The starting design is a nanobody that sits against a largely helical surface of a Neisseria phage tail assembly chaperone. Its CDR3 lays aromatic and aliphatic side chains on the target, CDR2 adds rings and charged groups, and CDR1 makes polar contacts. All structures and outcomes here come from computation, not from laboratory measurement.

Target sequence: MAKLTLKPDATFRHTVKIPVPGAEPADVEFEFKARGRKAMKEFTEKHKDGWTADTVLDCVQGWDLEEAFDRQNVEILLDSYPMAVFAVVNGYVEEVFNAREGN

Starting nanobody: QVQLQESGGGLVQAGGSLRLSCTTSGFTVSRYGMSWFRQAPGEEREFVGEIIAYFGETRYADSVKGRFTISRDNAKNTFYLQMNSLKTEDTAVYYCARQLYLFLYTRDENFYGPWGQGTQVTVSS

Computed backbone of the complex, before any changes:
Amino acid sequence: MAKLTLKPDATFRHTVKIPVPGAEPADVEFEFKARGRKAMKEFTEKHKDGWTADTVLDCVQGWDLEEAFDRQNVEILLDSYPMAVFAVVNGYVEEVFNAREGN
Amino acid sequence: QVQLQESGGGLVQAGGSLRLSCTTSGFTVSRYGMSWFRQAPGEEREFVGEIIAYFGETRYADSVKGRFTISRDNAKNTFYLQMNSLKTEDTAVYYCARQLYLFLYTRDENFYGPWGQGTQVTVSS
């Protein structure tokens, strides 16, 4: 059971299902940047018109993929799996705002 | 399982007002971006306006700005379009739709779903 504190962790981990054409989605665990409500509003406003590698780098700090987490590999992920950007960023905002809600 | 249904359309004289409702089920209306689109015969679907998830800010197409107001009633899981100062150019089938991705707001209908069935608004001169 999580204990509430006024000094929350800087990050949280959450597993996202990345759509893979022709196969079952792949589970990838991301380390997401924890943001409070005001910072989340700023994040959502900044990226409201389109989600890109910049968006992923703005909310993710790491992953459990074999490859190192960096801009080059984020760009490869997003190019290789066209729906990945939506899965990752929507996973982030859903976890912050809707955690628990069965989608 | 997710469902949307528009209602409140009808025939109204130019200068009049009409309120459309979008009743939803299978999701919590305040947790998603919701939009109104409209389509006149022979035309593509046109963005009318939207309300963003959680924070509730609204944005409108220039053609309706100042005349139309979007709101929601979270207790009734319902999303509204209040249309004032109606013009014959507002004649169309009006659709409500849910944004597919939280906080990703485009005017591209392909980023919305599911859609309602639509309600006809006819503005006579």

Residues are numbered sequentially along each chain, not by an antibody scheme. Each mutant is built on the running best, initially the starting design, and every replacement is in the binder.

## F103Y/F111M

In CDR3, F103 rests on target T44, V93 and F97, and F111 on target F86. What does F103Y/F111M do?

Computed binding goes down sharply, and the mutant is set aside. It cannot be placed reliably on the target, so the effect of the added hydroxyl cannot be told from that of the lost ring.

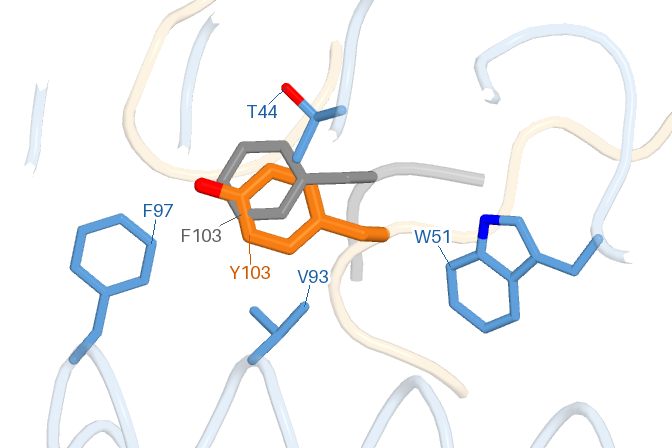
F103Y beside target T44, W51, V93 and F97, with the old side chain gray, the new one orange and target residues blue. These views use one predicted model apiece and draw its polar contacts as dashes; the text goes by what most predictions agree on, which may be fewer bonds.

## L104E/F111L

Binder L104 lies against target G50, W51 and F86, sharing F86 with binder F111. How does L104E/F111L fare?

It brings a large predicted loss, with no dependable pose, and is dropped. A carboxylate among aromatic rings is probably costly, though the smaller side chain at 111 may also contribute.

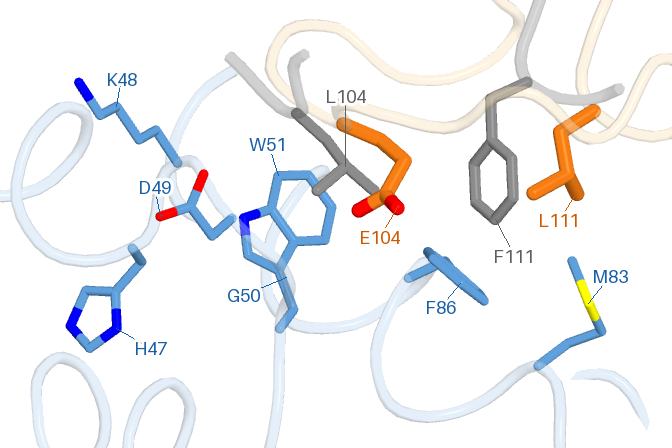
L104E/F111L near target G50, W51, M83 and F86.

## Y101F/F103G

Binder Y101 touches target W51, F86 and N90, while F103 covers target T44, V93 and F97. What follows from Y101F/F103G?

Predicted affinity decreases steeply, leaving the starting design in place. No trustworthy complex emerges. Removing a whole side chain seems more damaging than removing a hydroxyl, but this pair does not separate the two.

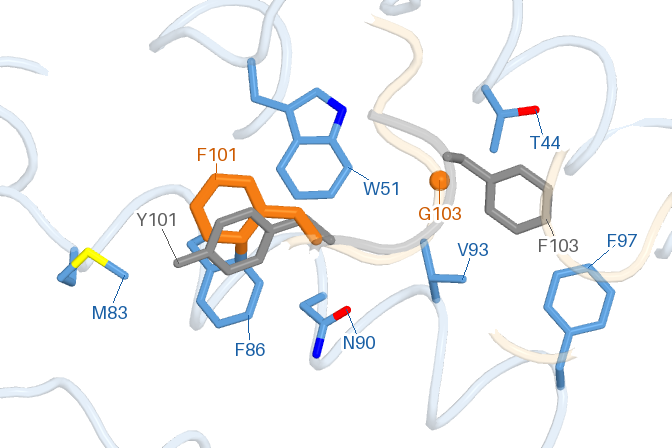
Y101F/F103G among target T44, W51, F86, N90, V93 and F97.

## I52E/L100K

Neither I52 in CDR2 nor L100 in CDR3 touches the target consistently. What happens when I52E/L100K gives both a charge?

Computed binding goes up, and this mutant becomes the running best. E52 forms a salt bridge with target K41, although the target's acidic E45 is close. K100 makes no steady contact, and binder Y54 loses its hydrogen bond to target N98. The bridge plausibly explains the gain, but neither replacement is tested alone.

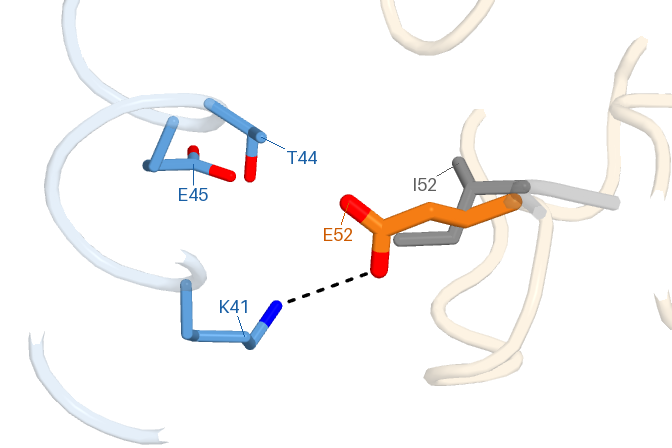
I52E beside target K41, T44 and E45.

## R59S/Y101R

In CDR2, R59 now pairs with target E45 while lying near the like-charged K48. Binder Y101 meets target W51, F86 and N90. Where does R59S/Y101R lead?

The result is a large predicted loss, and neither replacement is kept. Without a reliable pose the cause is uncertain: the mutant both gives up a salt bridge and swaps a ring for a charge at an aromatic patch.

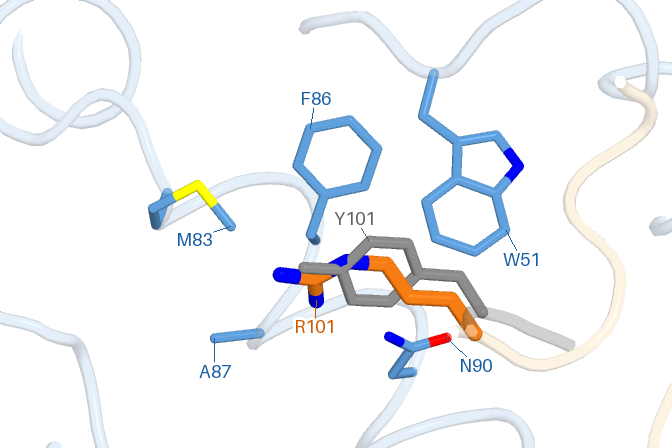
Y101R near target W51, M83, F86 and N90.

## L104I

Binder L104 contacts target G50, W51 and F86. Does a switch to its isomer, L104I, matter?

Predicted affinity decreases, so leucine stays. Isoleucine reaches the same residues, so the contacts alone do not explain the loss. Branching closer to the backbone may fit this spot less well.

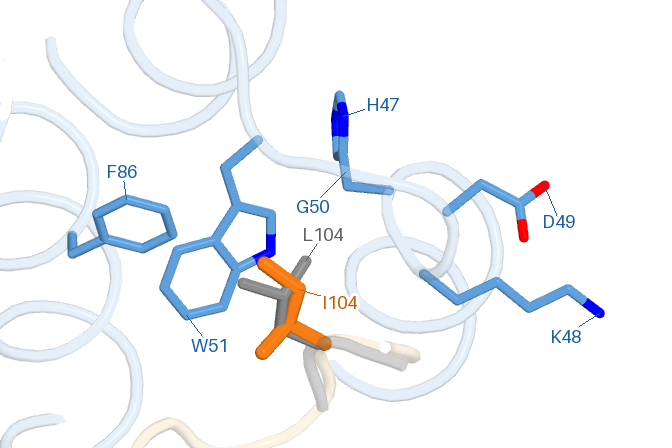
L104I against target G50, W51 and F86.

## Y54F/F103Y

In CDR2, Y54 leans on target F97 and A99, while binder F103 meets target T44, V93 and F97. What if Y54F/F103Y removes one hydroxyl and adds another?

Computed binding is about the same, and the running best stands. F54 keeps target F97 but not A99, and Y103 retains the phenylalanine's partners. This tolerance of tyrosine points to F111M as the likelier problem in F103Y/F111M, although the backgrounds differ.

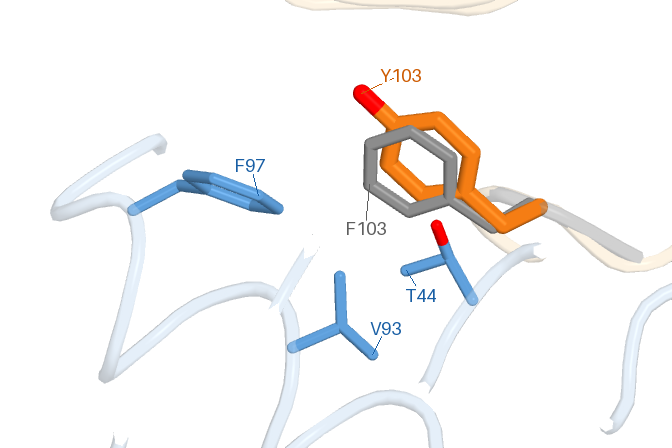
F103Y with target T44, V93 and F97.

## L102F/Y105R

In CDR3, L102 touches target V93 and E94, and its backbone hydrogen-bonds to target N90. Binder Y105 lies against target K48, and their backbones share a hydrogen bond. What comes of L102F/Y105R?

There is a predicted gain, and both replacements are carried forward. Both backbone bonds persist, F102 adds packing against target N90, and binder K100 gains a backbone hydrogen bond to that residue. These additions may outweigh placing R105 beside the positive K48 and losing the hydrogen bonds from binder T28 to target E101. Neither replacement can be credited alone.

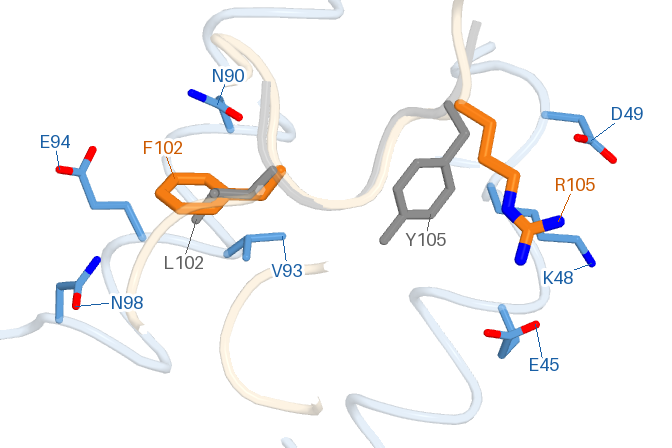
L102F/Y105R around target K48, N90, V93 and E94.

## Y54R/F103N

Binder Y54 now touches target F97 and hydrogen-bonds to N98, and binder F103 sits on target T44, V93 and F97. How does the interface respond to Y54R/F103N?

Computed binding goes far down, and the mutant is discarded. It has no convincing pose, perhaps because two rings that cover target F97 give way to polar groups at once.

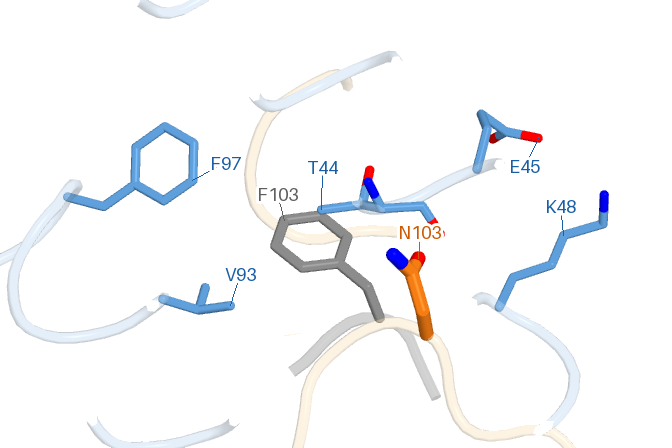
F103N, laid onto the earlier design's pose, near target T44, V93 and F97.

## F102N

Binder F102 lies across target N90, V93 and E94, with a backbone hydrogen bond to N90. What does the smaller, polar F102N do?

Predicted affinity increases, making this the running best. Yet N102 only grazes target W51 and N90, and binder K100 loses its backbone bond to N90. The contacts do not account for the gain; asparagine may simply suit the loop's conformation.

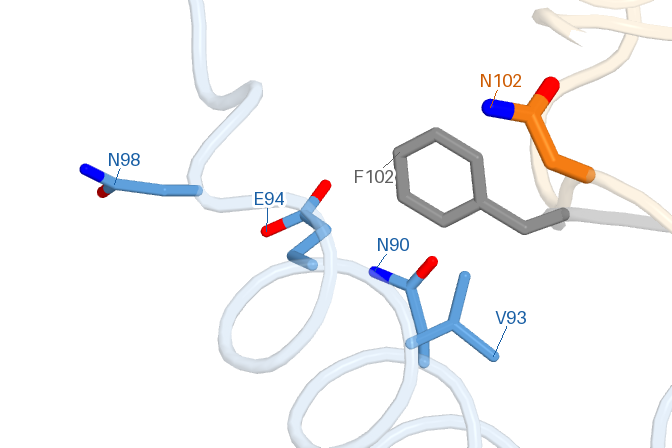
F102N beside target N90, V93, E94 and N98.

## E57D/R105Y

In CDR2, E57 bridges to target K41 near E45, while binder R105 holds target K48 through packing and a backbone bond. What is the effect of E57D/R105Y?

Predicted affinity holds roughly level, so neither replacement is adopted. D57 keeps the salt bridge, and Y105 keeps both contacts without the like charge. A backbone bond probably leaves some freedom in the choice of side chain at 105.

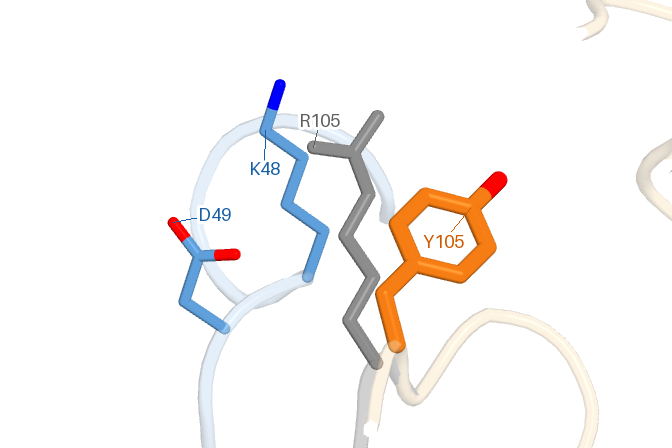
R105Y next to target K48 and D49.

## T28Y/F103Q

In CDR1, T28 now has no stable contact, whereas binder F103 touches target T44, V93 and F97. How does T28Y/F103Q compare?

It gives a predicted loss and is not kept. Y28 finds no steady partner. Q103 touches and hydrogen-bonds to target T44 but leaves V93 and F97. New contacts from binder R31 and Y54 apparently do not make up for that nonpolar packing.

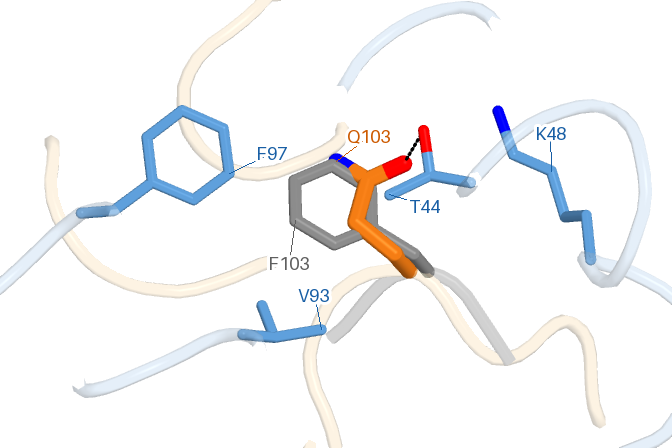
F103Q near target T44, K48, V93 and F97.

## F55W

In CDR2, F55 nestles against target R37, K41 and F97. What does the larger ring of F55W change?

Computed binding hardly moves, and phenylalanine stays. W55 keeps those partners and adds a hydrogen bond to target T44. The site seems to have room for a larger aromatic group without rewarding it.

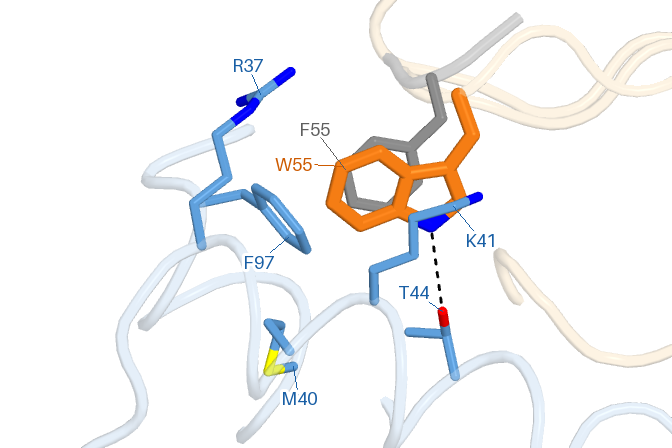
F55W among target R37, M40, K41, T44 and F97.

## F103L

The ring of binder F103 spans target T44, V93 and F97. What happens with the aliphatic replacement F103L?

Computed binding goes down, so F103 is retained. Leucine reaches target T44 and V93 but misses F97. The loss comes despite new contacts from binder Y54, F55 and N102 to target R37, M40 and E94, respectively, suggesting that the ring's reach matters beyond its hydrophobicity.

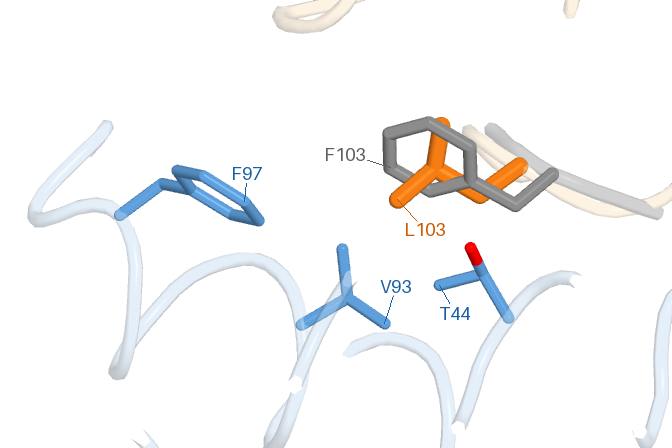
F103L with target T44, V93 and F97.

## T28H

Binder T28 lacks a consistent partner on the target. Does T28H make a difference?

Predicted affinity is essentially unchanged, and the running best stays. Histidine makes no lasting contact either, which likely explains the indifference.

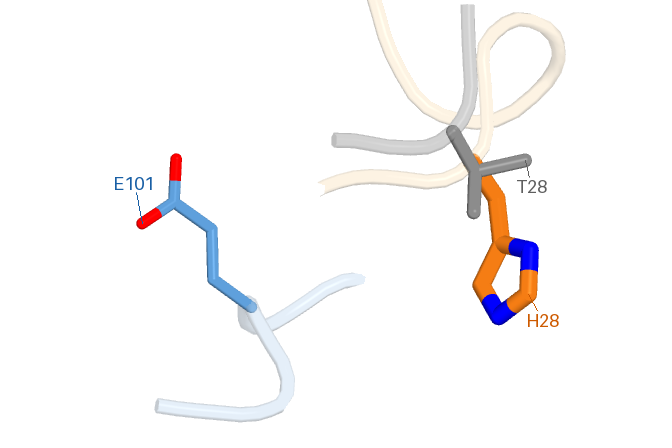
T28H and target E101.

## G26Y/F103Q

G26 in CDR1 has no regular contact, while binder F103 rests on target T44, V93 and F97. What does G26Y/F103Q bring?

Predicted affinity decreases, and the mutant is left behind. Y26 gains no steady contact, and Q103 trades target V93 and F97 for a hydrogen bond to T44. The parallel with T28Y/F103Q makes the shared glutamine the probable cause.

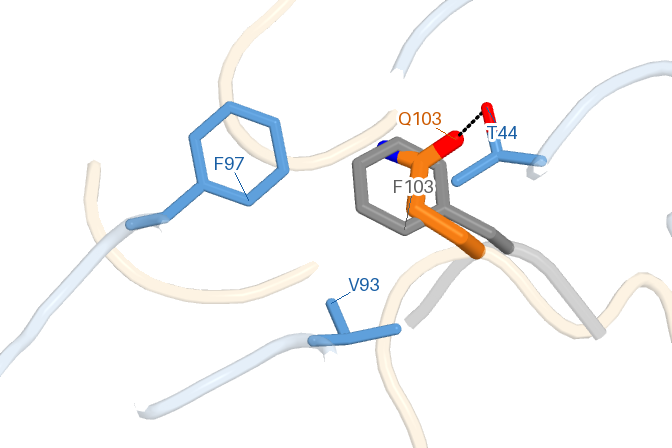
F103Q beside target T44, V93 and F97.

## Y101F/F103G on a different background

Binder Y101 still meets target W51, F86 and N90, and F103 still meets target T44, V93 and F97. How does Y101F/F103G fare on the present running best?

Again there is a large predicted loss, and the pair is rejected. This time a pose is available: F101 keeps the tyrosine's partners and adds target M83, whereas G103 only brushes target T44, K48 and W51. The missing ring at 103 is therefore the likelier cause.

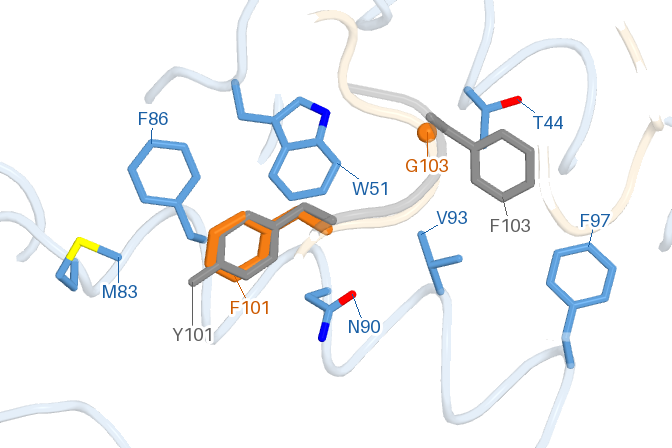
Y101F/F103G among target T44, W51, M83, F86, N90, V93 and F97.

## E52K/F55Q

Binder E52 pairs with target K41 near E45, and binder F55 lies on target R37, K41 and F97. What results from E52K/F55Q?

Computed binding goes down heavily, and the running best is unchanged. No credible pose is found. Reversing the charge beside target K41 and removing a packing ring could each contribute.

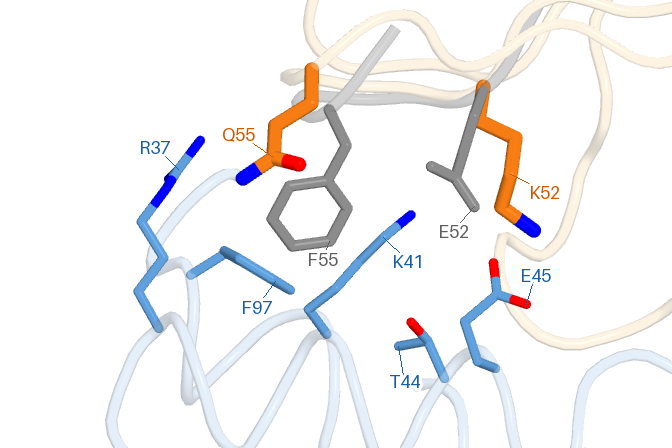
E52K/F55Q, laid onto the earlier design's pose, near target R37, K41, E45 and F97.

## The overall best and what the predictions favor

The best design carries I52E/L100K/L102N/Y105R, a large predicted gain over the start, and its interface is modelled with confidence.

Its sequence: QVQLQESGGGLVQAGGSLRLSCTTSGFTVSRYGMSWFRQAPGEEREFVGEIEAYFGETRYADSVKGRFTISRDNAKNTFYLQMNSLKTEDTAVYYCARQKYNFLRTRDENFYGPWGQGTQVTVSS

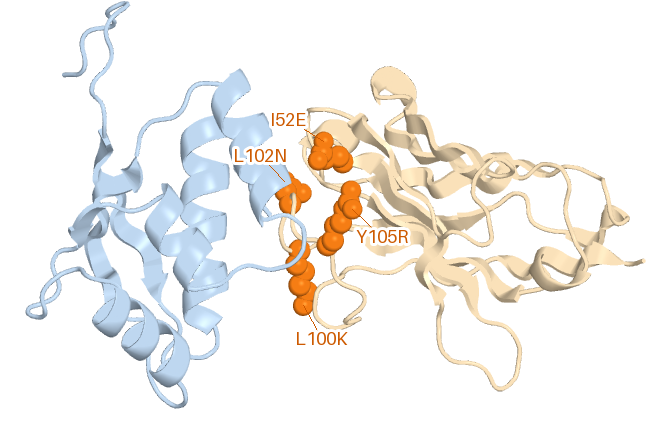
The whole final complex, with the target pale blue, the binder pale orange and side chains that differ from the start as orange spheres.

The predictions favor a binder that covers two nonpolar patches. Around target V93 and F97, they call for an aromatic ring at binder position 103, supported by rings at 54 and 55. Around target W51 and F86, they favor an aromatic residue at 101, leucine over isoleucine at 104 and phenylalanine at 111, though the evidence for 101 and 111 comes only from paired replacements.

Among polar contacts, the favored design has acidic residues at 52 and 57 facing target K41, binder R31 paired with target E101, and a backbone bond from arginine or tyrosine at 105 to target K48. Asparagine is preferred to phenylalanine at 102, while position 28 appears permissive.

The predictions argue against small, aliphatic or nonaromatic polar residues at 103. Less directly, they also disfavor charges at 101 or 104, a positive residue at 52, and the loss of the rings at 54, 55 or 111.